Interviewer: The target is the HPt domain-containing protein from Paracoccaceae: MGNPREAPVIDRERLQELRHEIGEEDFAEVVTMFLDEMRASLQDLRNTPAMAGQDALHGLRGSALNLGFTDFADACTKAEHRAAAGQPVDVVYLDWLFSESVSSVRTDLPATVA

The starting antibody Fv, numbered sequentially along each chain, is: VH: EVQLQESGPSLVKPSQTLSLTCSVTGDSVTNDLWSWIRKFPGNKLEYMGYISPEGFTYYHPSLKSRISITRDTSKNQHYLQLSSVTTEDTATYYCANINFDYWGEGTLVTVSA VL: DIVLTQSPATLSVTPGDSVSLSCRASQSVYDKLHWYQQKSHESPRLLIKYASTRESGIPSRFSGSGSGTDFTLSINSVETEDFGMYFCQQFEESPLTFGGGTKLEIK

In silico complex, binder last:
Amino acid sequence: MGNPREAPVIDRERLQELRHEIGEEDFAEVVTMFLDEMRASLQDLRNTPAMAGQDALHGLRGSALNLGFTDFADACTKAEHRAAAGQPVDVVYLDWLFSESVSSVRTDLPATVA
Amino acid sequence: EVQLQESGPSLVKPSQTLSLTCSVTGDSVTNDLWSWIRKFPGNKLEYMGYISPEGFTYYHPSLKSRISITRDTSKNQHYLQLSSVTTEDTATYYCANINFDYWGEGTLVTVSA
Amino acid sequence: DIVLTQSPATLSVTPGDSVSLSCRASQSVYDKLHWYQQKSHESPRLLIKYASTRESGIPSRFSGSGSGTDFTLSINSVETEDFGMYFCQQFEESPLTFGGGTKLEIK
Repeated sequence: MGNPREAPVIDRERLQELRHEIGEEDFAEVVTMFLDEMRASLQDLRNTPAMAGQDALHGLRGSALNLGFTDFADACTKAEHRAAAGQPVDVVYLDWLFSESVSSVRTDLPATVA
Repeated sequence: EVQLQESGPSLVKPSQTLSLTCSVTGDSVTNDLWSWIRKFPGNKLEYMGYISPEGFTYYHPSLKSRISITRDTSKNQHYLQLSSVTTEDTATYYCANINFDYWGEGTLVTVSA
Repeated sequence: DIVLTQSPATLSVTPGDSVSLSCRASQSVYDKLHWYQQKSHESPRLLIKYASTRESGIPSRFSGSGSGTDFTLSINSVETEDFGMYFCQQFEESPLTFGGGTKLEIK
């Protein structure tokens, strides 16, 4: 048997901390901002040579940690190491893991967050 | 460059457990999301589930009570187990990576008494 | 679950014709949609990734377009090796789902 888990690791305590820090009124807007930045960075990576993608991966990691997307942040770190070694970055995997991370916390997010 | 190959029995009796192995060469299973897909008679494709590099799994809701996907990173293999099979589980079973640019050749599994 | 509806179910054409295959998603999948070809007795082959990016080694007569919910695979001047099944597949959210397929067959 391998090491199965049902969902990506999310630091839910961090997400609740963010909610508390920002307040309920602004939480949806701030989360949307992070998600939009991450989507834009993932889009940029699709056409970026591996070595030029390191800045985008750094930014993705930062945004991920703010939302508590721990597994996604770790994947960004591993992708950054691959890019530094001149190896291809698997953007489809990052896109998928991003979507799974959002899905994993959907009930924790305001309904207006896309 | 990645190559995938499914292996396992081609005939399974109803109520038994179907067990398949996907062997991967040319890449590490720890660096990709590995999926199992099946194609029924009539060309319907069903995504069965996956195991991620981090070790978490997803299973199609209709299979969740019967499916297990596991891996052995030292062997570059991942495994499908589907318990309590019926004739409706007769299909060609494929493994593939997340990009779906690498598919195994597929293995036909017939469930028959 | 995101349902992908492909149409038509069957396209009968003569080599040299140009065709378009449709895939419609029940909700937005943005551009997270792939197109596959599967010939008889073969594994599926990735043609188009992210709705519009042709996979390496795929002939230029294949192209993809669309985003959100409406997607099209176009084949300019169909060749005899193009006959077979075509599937779309979304990876925006789990479960990953496939369309029911379009069969491209000789007229």

Designer: All the structures and binding outcomes here are computed, not measured.

Interviewer: Rate histidine in place of VH Asp32: does it help, hurt, or make no difference?

Designer: It is predicted to help, and this mutant becomes the current lead. The CDR-H1 aspartate sits near the target's Asp90, putting two negative charges together. Histidine only grazes Asp90, so the gain probably comes from relieving repulsion.

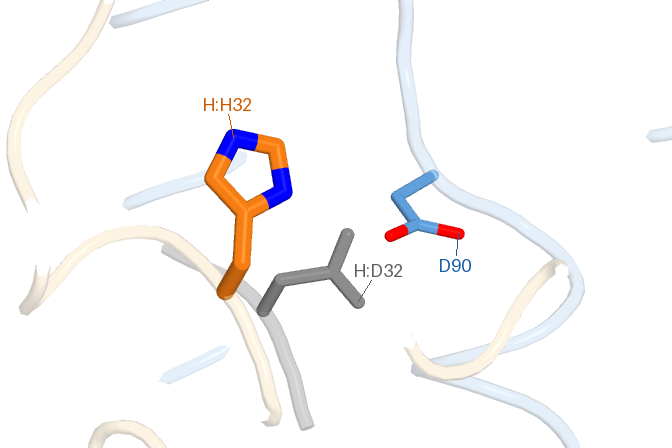
Histidine in place of VH Asp32 beside target Asp90, with the old side chain gray, the new one orange and target residues blue. In every panel, a dashed line is a polar contact in that particular model; only those that persist from model to model count as bonds in the text.

Interviewer: Is binding diminished with asparagine in place of VH Phe56?

Designer: No, predicted binding is about the same, and the lead stands. This CDR-H2 phenylalanine lies against the target's Arg5, Ala7, Pro8 and Leu97. Asparagine keeps the Arg5 contact and hydrogen bonds to Arg5, Asp71 and the Ala7 backbone, apparently making up for the lost packing.

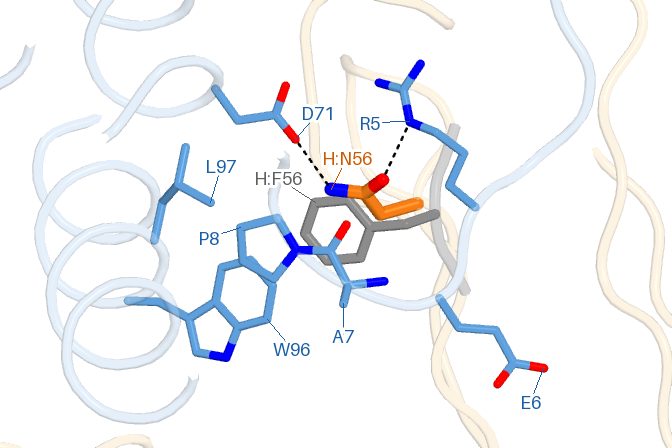
Asparagine in place of VH Phe56, with target residues including Arg5, Ala7, Pro8, Asp71 and Leu97.

Interviewer: Does a mutant with arginine in place of VH Thr57 and histidine in place of VL Ser94 outperform the current lead?

Designer: In the predictions it does, and both changes are kept. In CDR-H2, arginine retains the backbone hydrogen bond with target Arg5 and adds packing against Pro4. In CDR-L3, serine hardly reaches the target's Trp96 and Glu100, whereas histidine rests against both and hydrogen bonds to Glu100. VL Lys32 loses contact with target Asp95. Either change, or both, could account for the gain.

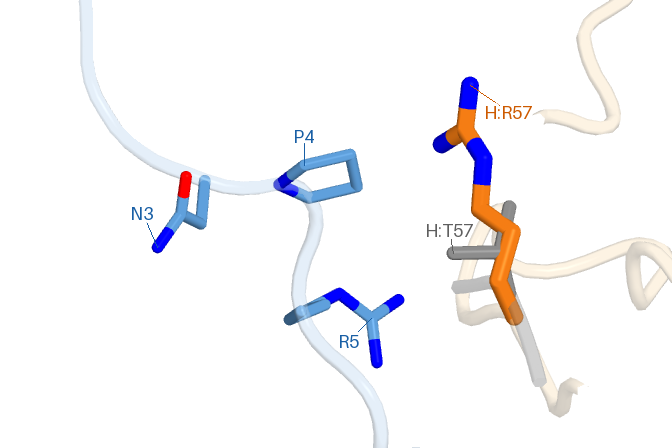
Arginine in place of VH Thr57, with target Asn3, Pro4 and Arg5.

Interviewer: Up, down, or flat: how does leucine in place of VL Phe91 affect binding?

Designer: Predicted binding goes down, so phenylalanine stays. Its ring in CDR-L3 covers the target's Val92 and Trp96, which leucine only brushes, and VH Ile98 also loses Trp96. This hydrophobic patch seems to need the larger side chain.

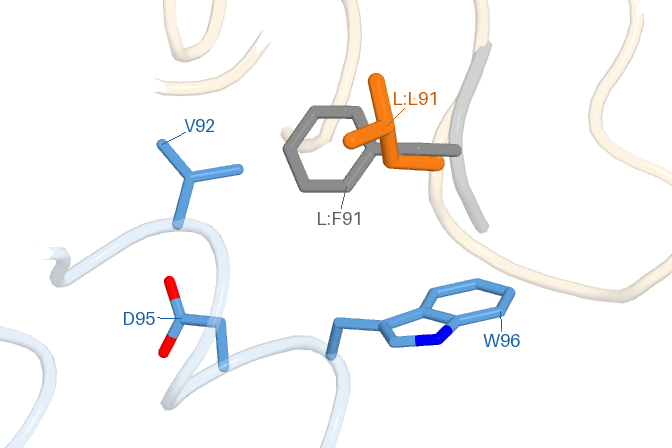
Leucine in place of VL Phe91, with target Val92, Asp95 and Trp96.

Interviewer: How would you rate alanine in place of VH Phe56 together with glutamate in place of VL Phe91?

Designer: The pair is predicted to hurt badly and is dropped. No reliable bound arrangement emerges, so there are no new contacts to read. One ring covered the target's Arg5 through Pro8 and Leu97, the other Val92 and Trp96. Losing that packing while putting a charge by a hydrophobic patch could explain it, but the two effects cannot be separated.

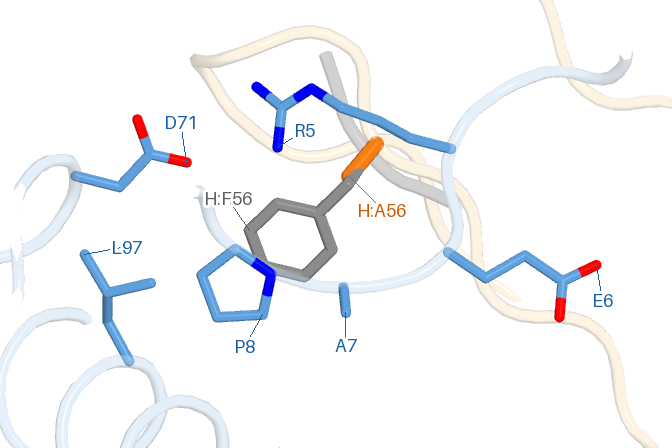
Alanine in place of VH Phe56, laid onto the earlier design's pose, with target Arg5 through Pro8, Asp71 and Leu97.

Interviewer: Does tyrosine in place of VH Asp27 weaken binding?

Designer: Yes, predicted binding falls sharply, and the lead is unchanged. The CDR-H1 aspartate forms a salt bridge with target Arg82. Tyrosine touches and hydrogen bonds to that arginine, and VH His32 gains a bond to target Asp90, but neither seems to replace the charge pairing.

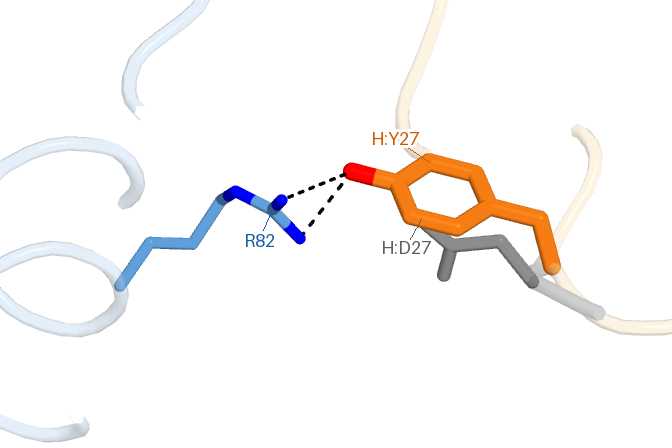
Tyrosine in place of VH Asp27, with target Arg82.

Interviewer: Is it fair to say that tyrosine in place of VH Pro53 beats the current lead?

Designer: No, it is predicted to underperform, so proline stays. Proline in CDR-H2 sits against target Tyr93. The new tyrosine also reaches Lys78 and Arg82 and hydrogen bonds to Asp90, but the antibody shifts. Other contacts form, while VH Tyr50 loses its hydrogen bond to target Trp96 and VH Glu54 its backbone bond to Arg5. The extra bulk may cost more in overall fit than it gains.

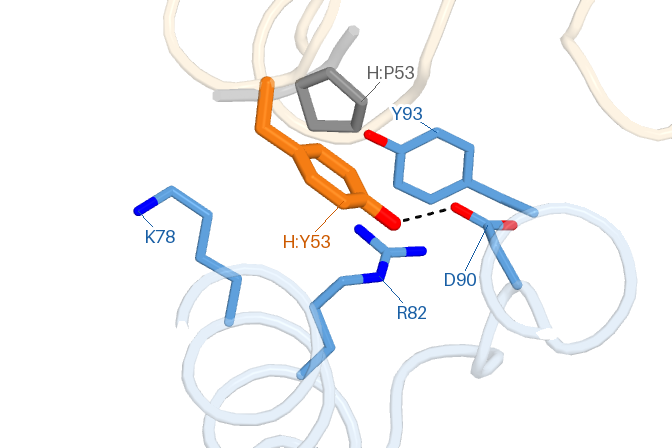
Tyrosine in place of VH Pro53, with the old binder laid onto the new pose and target Lys78, Arg82, Asp90 and Tyr93 shown.

Interviewer: Up, down, or flat for isoleucine in place of VH Glu54?

Designer: Far down in the predictions, and it is set aside. This CDR-H2 glutamate hydrogen bonds to target Tyr93 and, through its backbone, to Arg5. Isoleucine keeps only the contact with Asp71. VH Phe56 also loses target Leu97, and VH Ile98 loses Trp96, suggesting that the disruption spreads beyond the missing bonds.

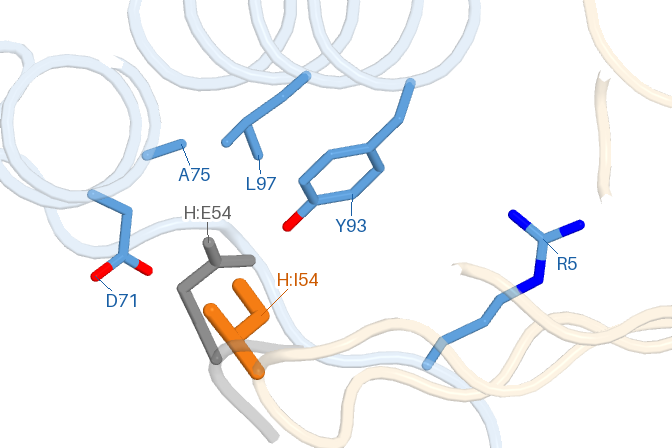
Isoleucine in place of VH Glu54, with target Arg5, Asp71, Ala75, Tyr93 and Leu97.

Interviewer: Does leucine in place of VH Phe100 help, hurt, or do neither?

Designer: It helps predicted binding, giving a new lead. The CDR-H3 phenylalanine has no consistent target contact, while leucine settles against Pro88 and Asp90 in a target loop. VH His32 gains a hydrogen bond to target Arg82 and VH Ser52 one to Tyr93, although VH Tyr50 lets go of Trp96 and VH Arg57 loses its backbone bond to Arg5. The smaller side chain may seat better against that loop.

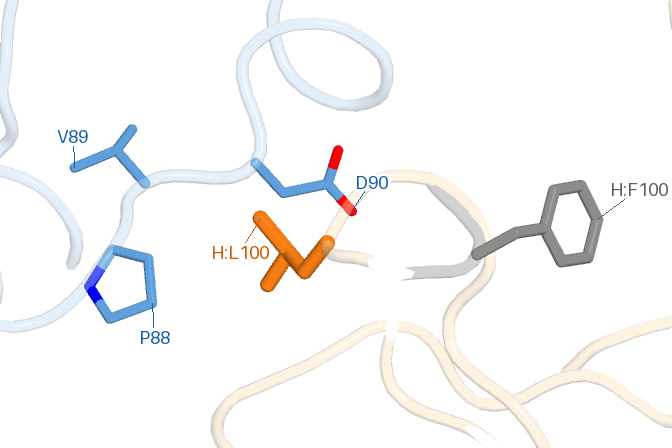
Leucine in place of VH Phe100, with the old binder laid onto the new pose and target Pro88, Val89 and Asp90 shown.

Interviewer: Is binding reduced with glycine in place of VH Glu54?

Designer: Yes, it is predicted to be weaker, so glutamate remains. Glycine preserves the backbone bond to target Arg5 but cannot pack against or hydrogen bond to Tyr93, and VH Ser52 loses its Tyr93 bond too. Both glycine and isoleucine give up glutamate's bond to Tyr93, which suggests that it matters.

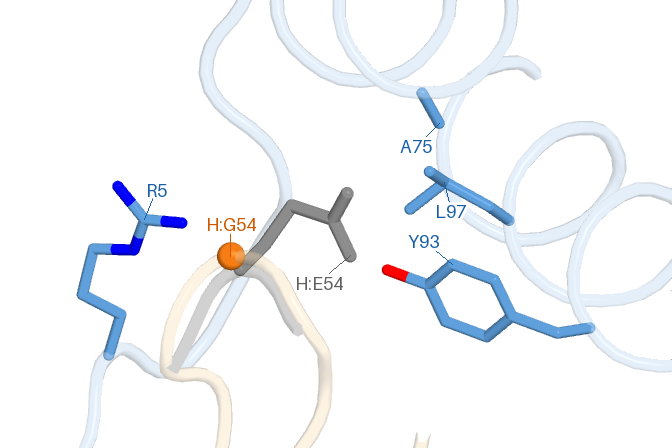
Glycine in place of VH Glu54, with target Arg5, Ala75, Tyr93 and Leu97.

Interviewer: Does serine in place of VH Asn99 outperform the current lead?

Designer: Yes, it is predicted to, and it takes over as lead. In CDR-H3, serine keeps asparagine's hydrogen bond to target Asp90 and its packing on Val92, without pressing against Asp90. VH Tyr50 regains target Trp96 and VH Arg57 its bond to Arg5, while the recent bonds from VH His32 and Ser52 disappear. A smaller polar group may let the wider interface settle.

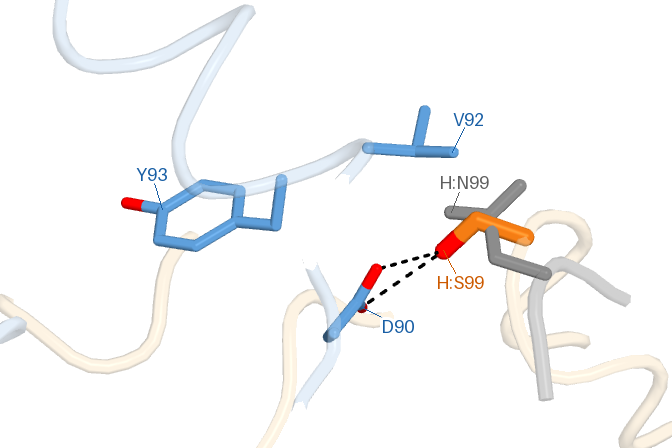
Serine in place of VH Asn99, with target Asp90, Val92 and Tyr93.

Interviewer: Which way does binding move with glutamate in place of VL Tyr50?

Designer: Steeply down in the predictions, so the lead holds. The CDR-L2 tyrosine lies against the target's Arg46, Val92 and Asp95 and hydrogen bonds to Asp95. With glutamate, the complex cannot be modelled with confidence, so no new contacts are available to explain the fall.

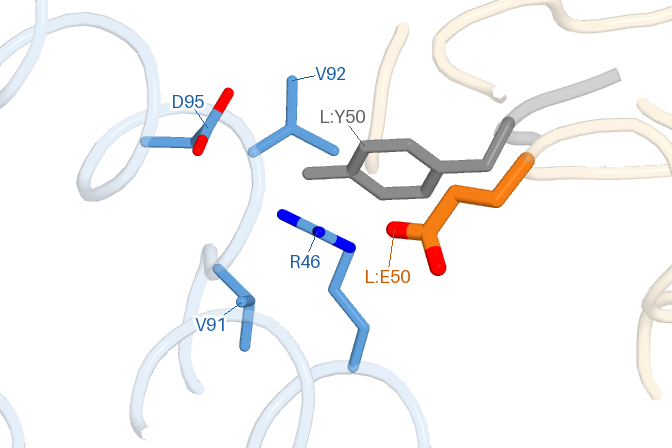
Glutamate in place of VL Tyr50, with target Arg46, Val91, Val92 and Asp95.

Interviewer: How do you rate arginine in place of VH Ser99?

Designer: It is predicted to hurt a great deal, and serine stays. Arginine might seem a natural partner for target Asp90, but it loses serine's hydrogen bond there and keeps only Val92. VH Leu100 also comes off Asp90, and VH Ser52 and Glu54 no longer pack against target Tyr93. With serine ahead of both asparagine and arginine, space here looks limited.

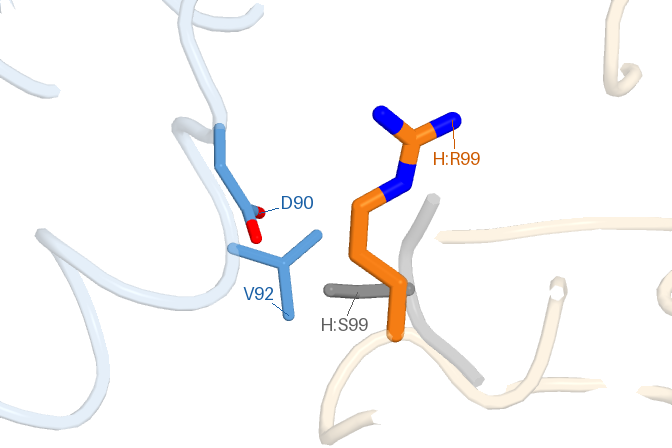
Arginine in place of VH Ser99, with target Asp90 and Val92.

Interviewer: Is binding diminished with glutamine in place of VL Glu93?

Designer: No, it is predicted to be much the same, and the change is not kept. Both side chains only skim target Trp96 from CDR-L3, so the charge seems to matter little.

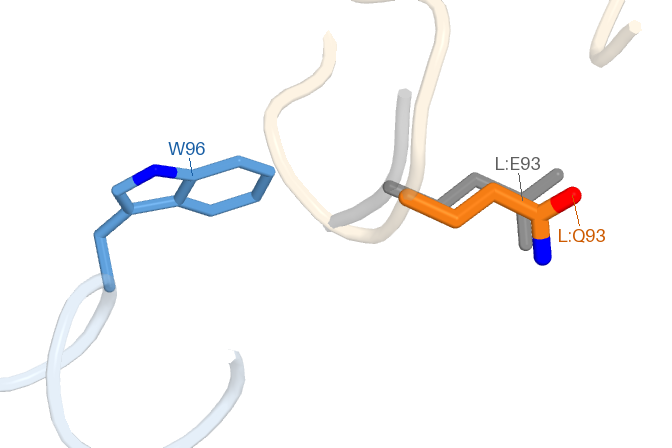
Glutamine in place of VL Glu93, with target Trp96.

Interviewer: Would you say alanine in place of VH Gly55 improves on the current lead?

Designer: No, predicted performance is on par, and glycine stays. Either residue makes only glancing contact with target Arg5, so CDR-H2 appears to accommodate the methyl group without benefit.

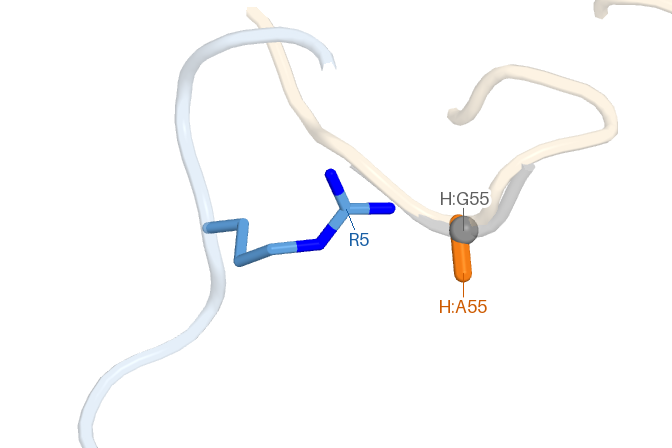
Alanine in place of VH Gly55, with target Arg5.

Interviewer: Up, down, or flat for aspartate in place of VL Tyr50?

Designer: The prediction is about flat, leaving the lead as it is. Aspartate keeps contact with target Arg46, gives up Val92 and the bond to Asp95, and puts its negative charge near Asp95. VL Lys32 now forms a salt bridge with that target aspartate, and VH Asn31 bonds to target Lys78, though VL Asp31 loses its salt bridge to Arg46. These trades may cancel. The contacts do not explain why glutamate fares so much worse, but charge alone cannot be the reason.

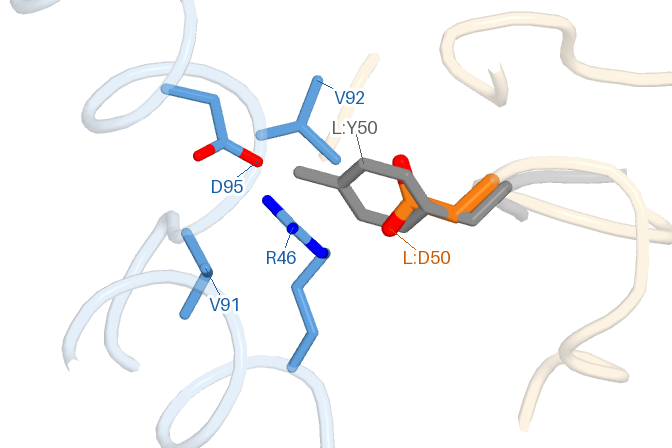
Aspartate in place of VL Tyr50, with target Arg46, Val91, Val92 and Asp95.

Interviewer: Is lysine in place of VH Asn31 helpful, harmful, or neutral?

Designer: Harmful to predicted binding, so it is not adopted. The CDR-H1 asparagine rests against target Arg82, whereas lysine bonds to it only through the backbone. Despite gains elsewhere, VH Asp27 loses its salt bridge to Arg82 and VH Tyr50 its bond to target Trp96. The added positive charge plausibly unsettles the arginine's pairing.

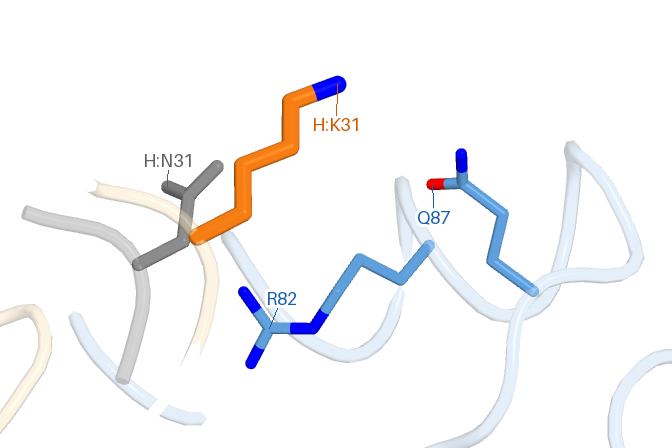
Lysine in place of VH Asn31, with target Arg82 and Gln87.

Interviewer: Does binding suffer with arginine in place of VH Tyr50?

Designer: Yes, the predicted loss is large, and tyrosine stays. This CDR-H2 residue both packs against and hydrogen bonds to target Trp96. Arginine keeps the packing but not the bond, while VL His94 loses packing on target Glu100 and VL His34 on Val92. A flexible, charged side chain seems a poor substitute for the ring.

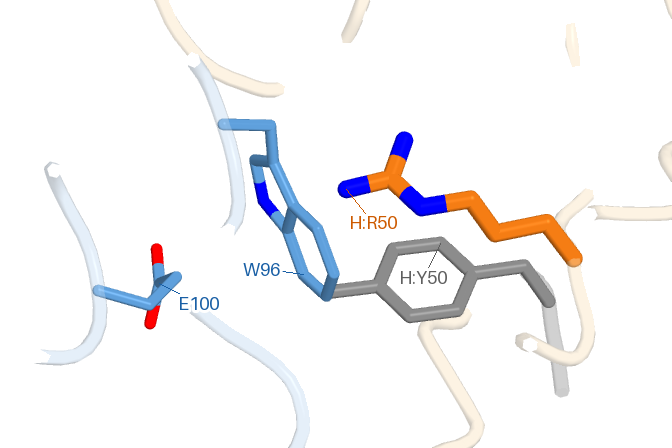
Arginine in place of VH Tyr50, with target Trp96 and Glu100.

Interviewer: Which design comes out best overall?

Designer: The one with VH His32, Arg57, Ser99 and Leu100 and VL His94. It has a confidently modelled interface and is predicted to bind far better than the start: VH: EVQLQESGPSLVKPSQTLSLTCSVTGDSVTNHLWSWIRKFPGNKLEYMGYISPEGFRYYHPSLKSRISITRDTSKNQHYLQLSSVTTEDTATYYCANISLDYWGEGTLVTVSA VL: DIVLTQSPATLSVTPGDSVSLSCRASQSVYDKLHWYQQKSHESPRLLIKYASTRESGIPSRFSGSGSGTDFTLSINSVETEDFGMYFCQQFEEHPLTFGGGTKLEIK

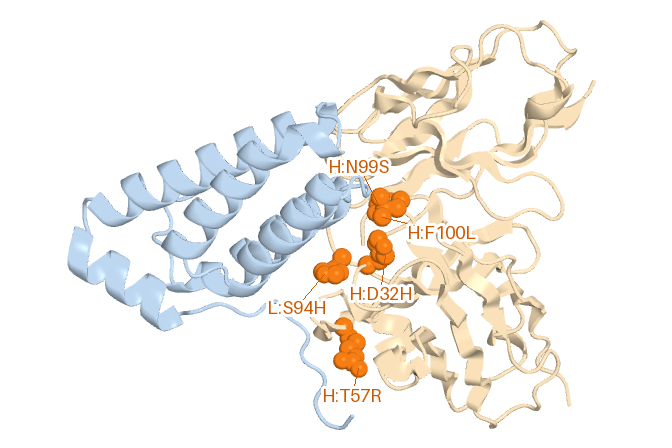
The whole final complex, with the target pale blue, the binder pale orange and side chains that differ from the start as orange spheres.

Interviewer: What does this target want from a binder?

Designer: The predictions favor covering its helical Val92, Tyr93 and Trp96 with well-fitted rings: phenylalanine at VL 91, tyrosine at VH 50 and compact proline at VH 53. They favor glutamate at VH 54 to bond with target Tyr93, and aspartate at VH 27 to pair with Arg82. Around target Asp90, they prefer histidine to an acid at VH 32, a small hydrogen bond donor at VH 99 and leucine at VH 100. VH Arg57 by the target's N-terminal loop and VL His94 by its Glu100 are supported only as a pair.

There is some latitude at VH 55 and VL 93. VH 56 accepts phenylalanine or asparagine, and VL 50 tyrosine or aspartate, though not glutamate. The predictions argue against bulky residues at VH 53 and 99, lysine at VH 31, arginine at VH 50, and giving up the ring at VL 91 or the acids at VH 27 and 54.